# A minibinder along the strand edge of a 2'-5' RNA ligase superfamily protein

## The starting design and how it sits

The starting design is a 79-residue minibinder that lays one of its strands beside a strand of its target, a 2'-5' RNA ligase superfamily protein from Actinomycetes. All structures here, and all verdicts on whether binding rises, falls or holds, are computed rather than measured.

Target sequence: MVQSVELLLDDELDDAVRREWQLLFDAGLPSQARHRGASNRPHVTLAVADDFTDLDARIGTLPVPLFPIRLGPLVVFRGRHATLARLVIPSAELLDAHTAVASLVGTARGVRPHTAPGHWTPHVTLARRMTDDELGSAIELLHSEPGILVGETSALRRWDGDGKVEWLVGHAAQNP

Starting binder: MKVEIIKEEKPPLVIIKIDNPDYPYDEIIVIFPVESGKPKVEVKEVEGYDGIVIELEGIKVIVEVPRKGEKVEIIDNFN

A model of the two together, with the target as the first chain:
């Protein structure tokens, strides 16, 4: 199934992304707003694998990477269907955080190549499984939105897609 | 790897298509809304970044890392 480590965004940037989710949803288009649950929130995926067994203790020792983050232009990852996202504008802090996580989990079973070092395109997803017609409509809708969304990272999150469980990880994010 | 730069007029966009990226994608497309006119677009490999750096009007993004030894072919369709 799916195991991931993800960056979460501060409340203001989270709200800004959710407003774009809502714009798509209100237009009758695919959107992340369609998903229910407390775990459904804007995030930047740092690594994905099939299994993180024996790695979670080490993931928990990572410092939570807290830094300014900017979301920039729209990006489309195109295959059979399209995923629409905002690209993250890179910074030294972002690339360092990705390297730390990717190096730690690089030997995990089923590590996804598009989150591995050297193949990673950082993004925040807006919608998945779009047709070409839906994509065109979404781009025209979002064209007038701000070109850059600004905020800070707020937490490092582990997602267990098998158990459908999320929890915060890292030094500053550990809760009693 | 091929990087194609396309300008659209309605709505005014600069579109950067990256063909033959790594799995799992067939294509990655970056879409910059622009004011009218012909903006400057630069696609380059830059020391210290893992990927192709796209720079448009002071905004830099990193999208893809070419495979070791792979040439990046840039096709500018502005002209």
């Amino acid at each position: 199934m799916v195991q991931s480590v993800e960056l979460l965004l501060d409340d203001e940037l989270d709200d800004a992304v959710r407003r774009e989710w809502q714009l798509l949803f209100d237009a009758g288009l695919p959107s992340q707003a369609r998903h229910r649950g407390a775990s459904n929130r804007p995030h930047v995926t740092l690594a994905v694998a099939d299994d993180f067994t024996d790695l979670d203790a080490r993931i928990g020792t990572l410092p939570v990477p807290l830094f300014p983050i900017r979301l920039g232009p729209l990006v489309v990852f195109r295959g059979r269907h399209a995923t629409l996202a905002r690209l993250v504008i890179p910074s030294a802090e972002l690339l360092d955080a990705h390297t730390a996580v990717a190096s730690l989990v690089g030997t995990a079973r089923g590590v996804r190549p598009h989150t591995a070092p050297g193949h990673w395109t950082p993004h925040v997803t807006l919608a998945r499984r779009m047709t070409d017609d839906e994509l065109g409509s979404a781009i025209e809708l979002l064209h007038s939105e701000p070109g850059i969304l600004v905020g800070e990272t707020s937490a490092l999150r582990r997602w267990d897609g098998d158990g459908k469980v999320e929890w915060l990880v890292g030094h500053a994010a550990q809760n009693p | 790897m091929k990087v194609e730069i396309i300008k659209e007029e309605k709505p005014p966009l600069v579109i950067i298509k990256i063909d033959n990226p790594d799995y799992p994608y067939d294509e990655i497309i970056v879409i910059f809304p622009v004011e009218s006119g012909k903006p400057k677009v630069e696609v380059k490999e830059v020391e210290g970044y893992d990927g192709i750096v796209i720079e448009l009007e002071g905004i830099k993004v990193i999208v893809e890392v070419p495979r070791k030894g792979e040439k990046v072919e840039i096709i500018d369709n502005f002209n």

The binder's third strand forms backbone hydrogen bonds from Asp26 and Glu27 to target Arg78, from Ile29 to target Val76, and from Ile31 to target Leu74. Among its side chains, Glu27 makes a salt bridge with target Arg78, Ile28 leans on target Phe77, and Val30 and Phe32 meet target Pro73. On the binder's sixth strand, Ile59, Val61 and Ile62 cover a nonpolar target patch that includes Leu87, Ile89, Pro90 and Ile148.

Every mutation below is in the binder, and each mutant is compared with the running best, initially this design.

## The paired strand and its surroundings

Q: What does p.Arg67His, in a binder loop, do to predicted binding?

A: Predicted binding is improved, and the mutant becomes the running best. A long, positive side chain gives way to a compact, mostly neutral ring. Neither keeps a consistent contact with the target in these models, so the contacts do not explain the gain.

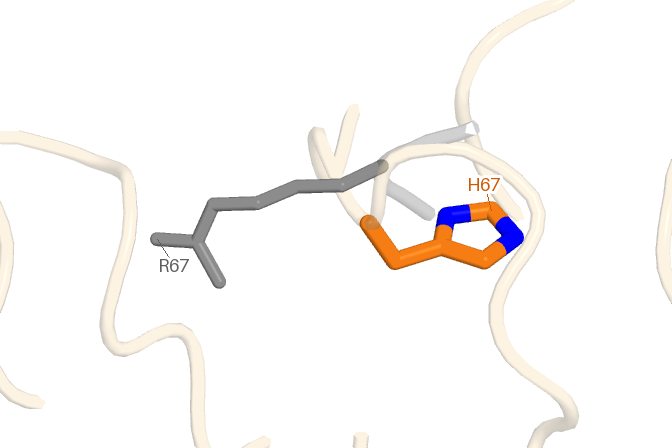
The p.Arg67His site, with the old binder overlaid on the new pose, the old side chain in gray and the new in orange; target residues, blue in close-ups, are too distant to appear here. These views use one predicted model apiece and draw its polar contacts as dashes; the text counts only contacts that most of the models share.

Q: How does p.Ile28Val, in the third strand, fare?

A: It scores about level with the running best and is not kept. Valine rests against target Phe77 just as isoleucine does. Both are nonpolar, beta-branched residues suited to strands, and isoleucine's extra carbon appears to add little.

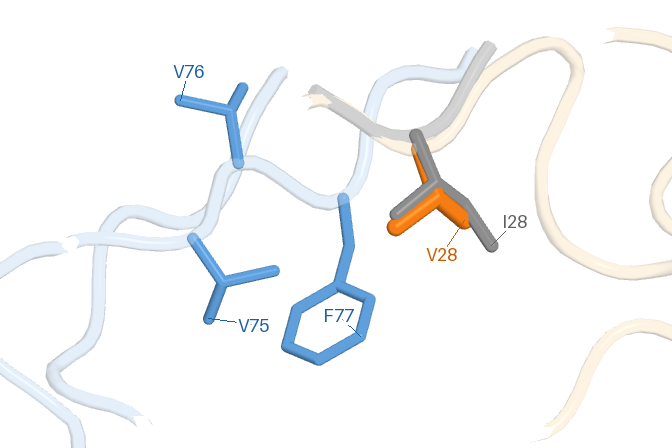
Position 28 in p.Ile28Val, beside target Val75, Val76 and Phe77.

Q: What is the predicted effect of p.Ile59Glu, in the sixth strand?

A: The predicted effect is strongly negative, so Ile59 stays. Isoleucine nestles against target Ile89 and Ile148, whereas glutamate leaves them for a salt bridge with target Arg70. Binder Val30 also loses target Leu87, while binder Pro33 gains target His143. The new charge pair probably cannot repay the loss of nonpolar cover.

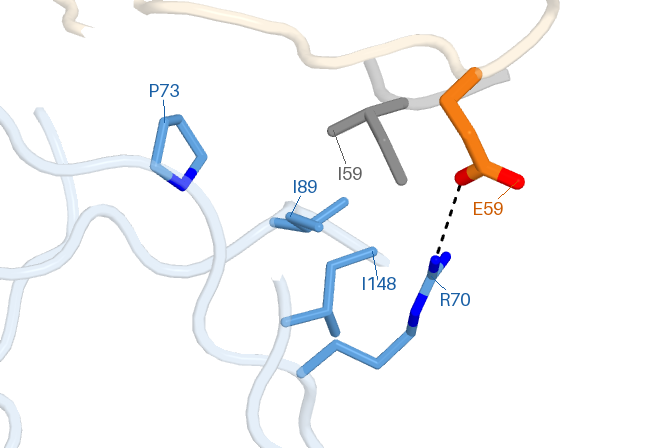
The p.Ile59Glu site with target Arg70, Pro73, Ile89 and Ile148.

Q: How does p.Tyr25Met, in the loop before the third strand, compare?

A: Predicted binding is essentially unchanged, and Tyr25 remains. In the running best its ring lies against target Phe77 and Arg78. The flexible methionine only grazes target Arg78 and Gly79, and binder Val61 loses touch with target Ile89. The ring's contacts therefore seem dispensable.

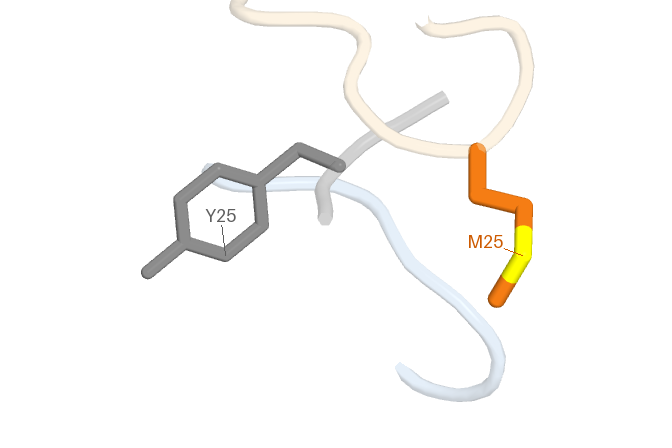
The p.Tyr25Met site, with the old binder overlaid on the new pose and no target residue near enough to draw.

Q: What follows from p.Ile31Pro, in the third strand?

A: The mutant is predicted to bind far worse and is discarded. Ile31 makes a backbone hydrogen bond with target Leu74 and touches target Ile139. With proline, the binder cannot be placed reliably, so no new contacts can be read. Proline lacks an amide hydrogen and restricts the backbone, which likely disrupts the strand pairing.

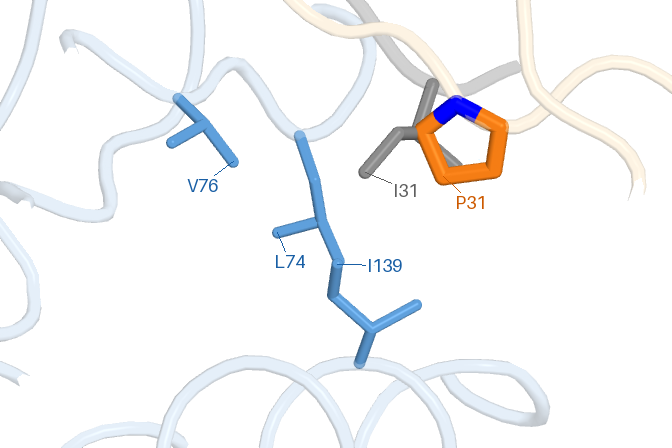
Position 31 in p.Ile31Pro, with target Leu74, Val76 and Ile139.

Q: How does p.Tyr25Ile/p.Glu27Tyr, around the start of the third strand, score?

A: It scores far below the running best, and neither mutation is kept. Ile25 retains tyrosine's contact with target Phe77 but not with Arg78. Tyr27 merely brushes target Val76 and Phe77, giving up glutamate's backbone hydrogen bonding and salt bridge with target Arg78. Losing that hold is a plausible cause, particularly as position 25 tolerates methionine, but neither mutation is tested alone.

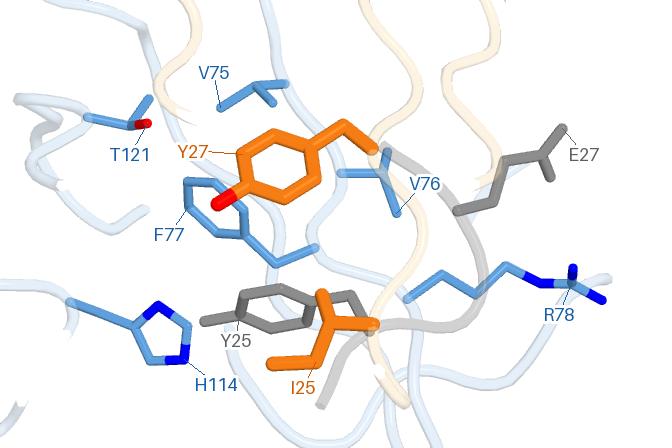
The p.Tyr25Ile/p.Glu27Tyr sites, with the old binder overlaid on the new pose, among target Val75, Val76, Phe77, Arg78, His114 and Thr121.

## The flank around target residues 117 to 121

Q: What does p.Tyr49His do in the fifth strand?

A: The predicted effect is about neutral, leaving the running best as it is. By this stage Tyr49 touches target Gly118 and hydrogen-bonds to the backbone of target Trp120. The smaller histidine ring keeps only the Gly118 contact, while binder Pro33 picks up target His143. The lost hydrogen bond appears to be either minor or offset.

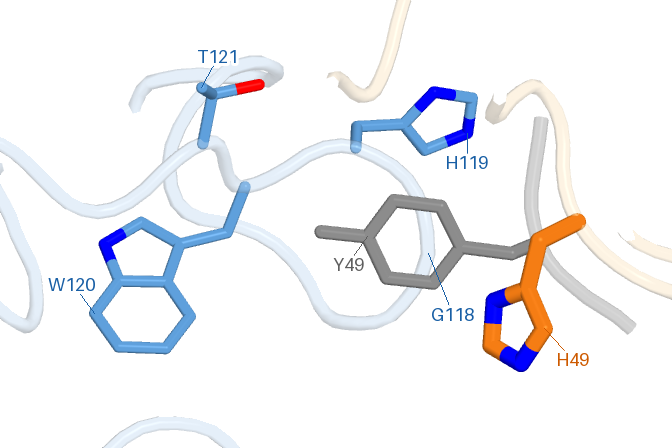
The p.Tyr49His site beside target Gly118, His119, Trp120 and Thr121.

Q: How does the charge reversal p.Glu47Arg, in a binder loop, turn out?

A: It is predicted to bind better and becomes the running best. Glutamate has no lasting contact with the target. Arginine lies along target Leu95, His98 and Pro117, and hydrogen-bonds to His98, Thr99 and the backbone of Leu95. Its reach and its hydrogen-donating guanidinium group probably suit this helix, since a carboxylate cannot donate to a backbone carbonyl.

Elsewhere, binder Leu13, Asp22 and Ile29 settle against target Ile139, His119 and Val76, respectively, while binder Glu64 loses a backbone hydrogen bond to target Thr121.

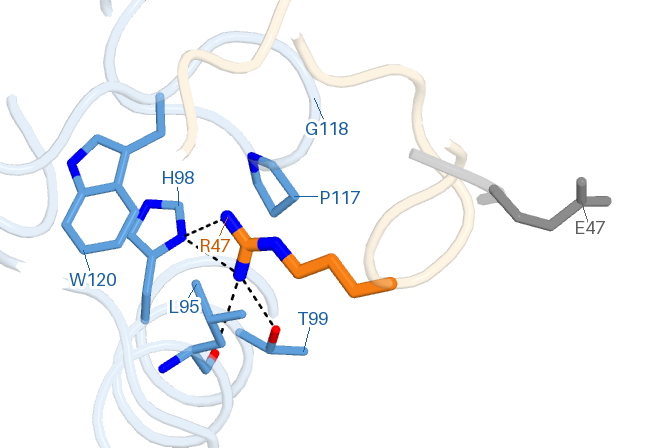
The p.Glu47Arg site, with the old binder overlaid on the new pose, among target Leu95, His98, Thr99, Pro117, Gly118 and Trp120.

Q: What comes of the loop mutations p.Asp22Glu/p.Gly37Val?

A: Together they score above the running best, and both are carried forward. Glu22, like the shorter aspartate, touches and hydrogen-bonds to target His119, while neither residue at position 37 holds a contact with the target. Binder His67 now touches and hydrogen-bonds to target His119 as binder Pro66 lets go of it, and binder Glu64 comes to rest on target Trp120. A closer fit around this target loop may explain the gain, but neither mutation can be credited alone.

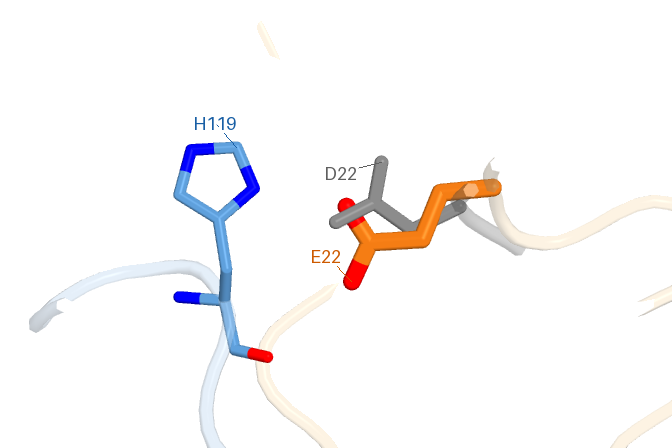
The p.Asp22Glu site with target His119.

## The side facing target Ile139 and His143

Q: Back in the third strand, how does p.Ile31Val compare?

A: Predicted binding is about the same, so Ile31 is retained. Valine preserves both the backbone hydrogen bond with target Leu74 and the contact with target Ile139, although binder Glu27 no longer lies snugly against target Arg78. Taken with the proline mutant, this suggests that a pairing backbone matters more here than exact side-chain size.

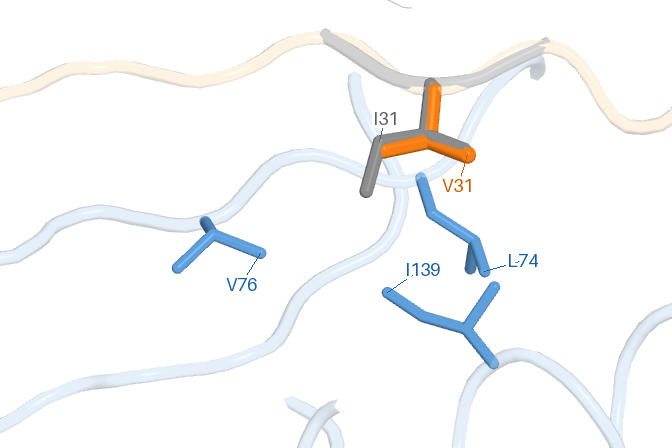
Position 31 in p.Ile31Val, with target Leu74, Val76 and Ile139.

Q: What is expected of p.Pro11Tyr, in the loop before the second strand?

A: It is expected to hurt binding and is dropped. Proline sits against target His143, and tyrosine reaches both His143 and Glu140. However, binder Pro12 loses its backbone hydrogen bond to target His143, and binder Leu13 and Glu27 lose their close fit with target Ile139 and Arg78, respectively. Proline's rigidity may hold the loop in a shape that serves its neighbours.

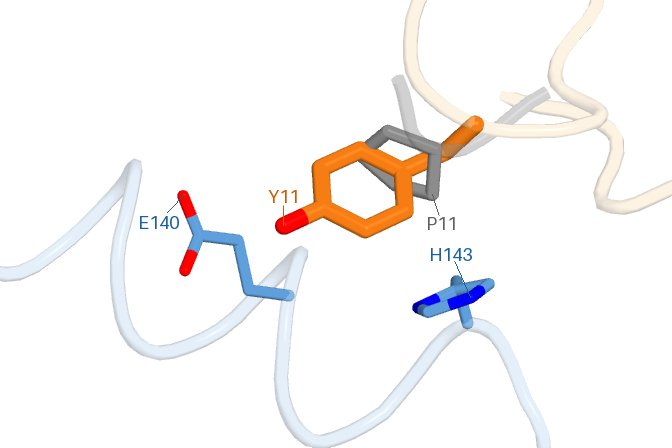
The p.Pro11Tyr site with target Glu140 and His143.

Q: Where does p.Leu13Asn, in the second strand, land?

A: It scores on a par with the running best, which keeps Leu13. Leucine rests on target Ile139 and His143. The polar asparagine instead hydrogen-bonds to His143, and binder Pro12 moves against that same target residue. At this partly polar spot, one kind of interaction seems able to replace the other.

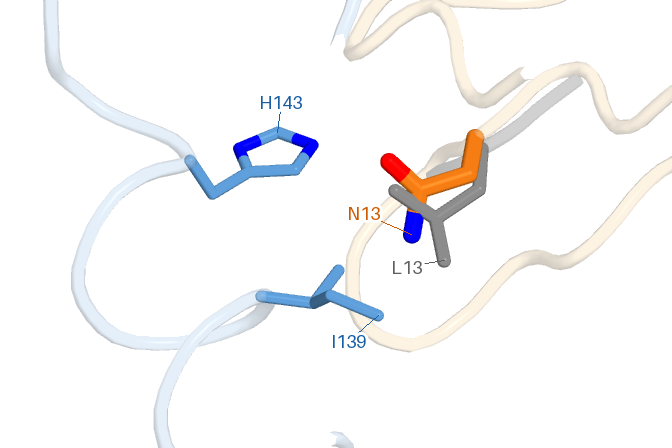
The p.Leu13Asn site with target Ile139 and His143.

## The flanking loops and the area around target Pro73

Q: What does the loop mutation p.His67Lys do?

A: Predicted binding is reduced, and His67 stays. Histidine touches and hydrogen-bonds to target His119, whereas lysine finds no stable partner. Binder Glu22 also loses target His119, and binder Pro12 loses its hydrogen bond to target His143, although binder Arg47 gains a contact with target Ala92 and a salt bridge with target Asp96.

Both lysine and arginine score below histidine here, so a long, positive side chain may be a poor match. The His119 contact is unlikely to be the whole explanation, because histidine's earlier gain comes without it.

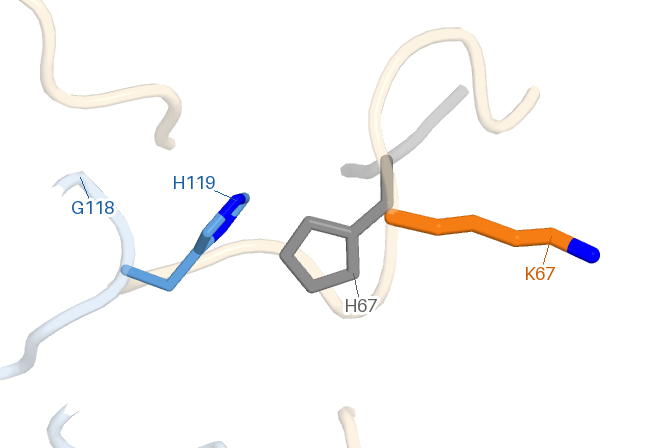
The p.His67Lys site with target Gly118 and His119.

Q: How does the loop mutation p.Arg47Asn fare?

A: The mutant is predicted to bind much worse, so Arg47 remains. Asparagine keeps none of arginine's contacts with target Leu95, His98, Thr99 and Pro117. Binder Glu22 loses target His119 as binder Pro66 returns to it, and binder Glu27 fits less closely against target Arg78. Asparagine can donate hydrogen bonds but is presumably too short to reach the helix.

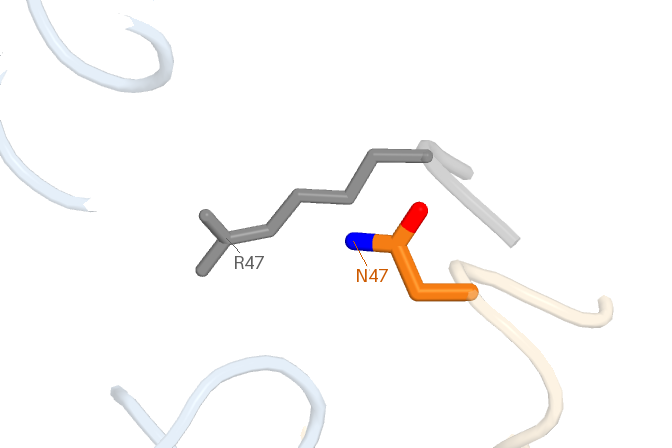
The p.Arg47Asn site, with the old binder overlaid on the new pose.

Q: What is the outcome of p.Phe32Ile, in the third strand?

A: It scores far below the running best and is not kept. Both residues touch target Pro73, so the direct contact does not explain the drop. Elsewhere, binder Pro12 loses its hydrogen bond to target His143, and binder Leu13 and Arg47 no longer rest on target Ile139 and Leu95, respectively, while binder Pro66 gains target His119. The broad aromatic ring may seat the whole binder in a way that a smaller, branched side chain cannot.

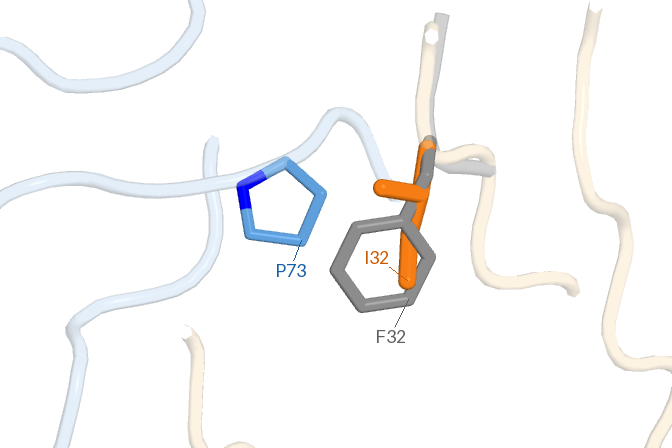
The p.Phe32Ile site with target Pro73.

## The whole interface

The best design overall carries p.Asp22Glu/p.Gly37Val/p.Glu47Arg/p.Arg67His and is predicted to bind far better than the starting design.

Final binder: MKVEIIKEEKPPLVIIKIDNPEYPYDEIIVIFPVESVKPKVEVKEVRGYDGIVIELEGIKVIVEVPHKGEKVEIIDNFN

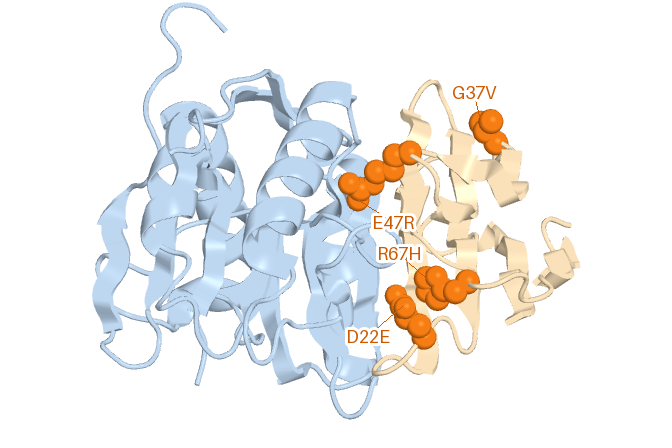
The final complex, with the target in pale blue, the binder in pale orange and the side chains that differ from the start as orange spheres.

The predictions favor a binder whose residues 26 to 31 pair through the backbone with target Leu74, Val76 and Arg78, with Glu27 offering a negative charge to Arg78. Isoleucine or valine serves at binder positions 28 and 31. Beside this pairing, they favor nonpolar cover: aromatic Phe32 on target Pro73, and Ile59 on target Ile89 and Ile148.

On the flanks, they favor the long hydrogen-bond donor Arg47 against the target helix bearing Leu95, His98 and Thr99, histidine at 67 near target His119, and proline at 11 near target His143. Binder Glu22 and Val37 are supported only as a pair. Positions 13, 25 and 49 look more forgiving, accepting asparagine, methionine and histidine, respectively.

The binder changes to avoid, by these predictions, are proline at 31, glutamate at 59, isoleucine at 32, asparagine at 47, and isoleucine at 25 combined with tyrosine at 27. Tyrosine at 11 and lysine at 67 carry smaller but clear predicted costs.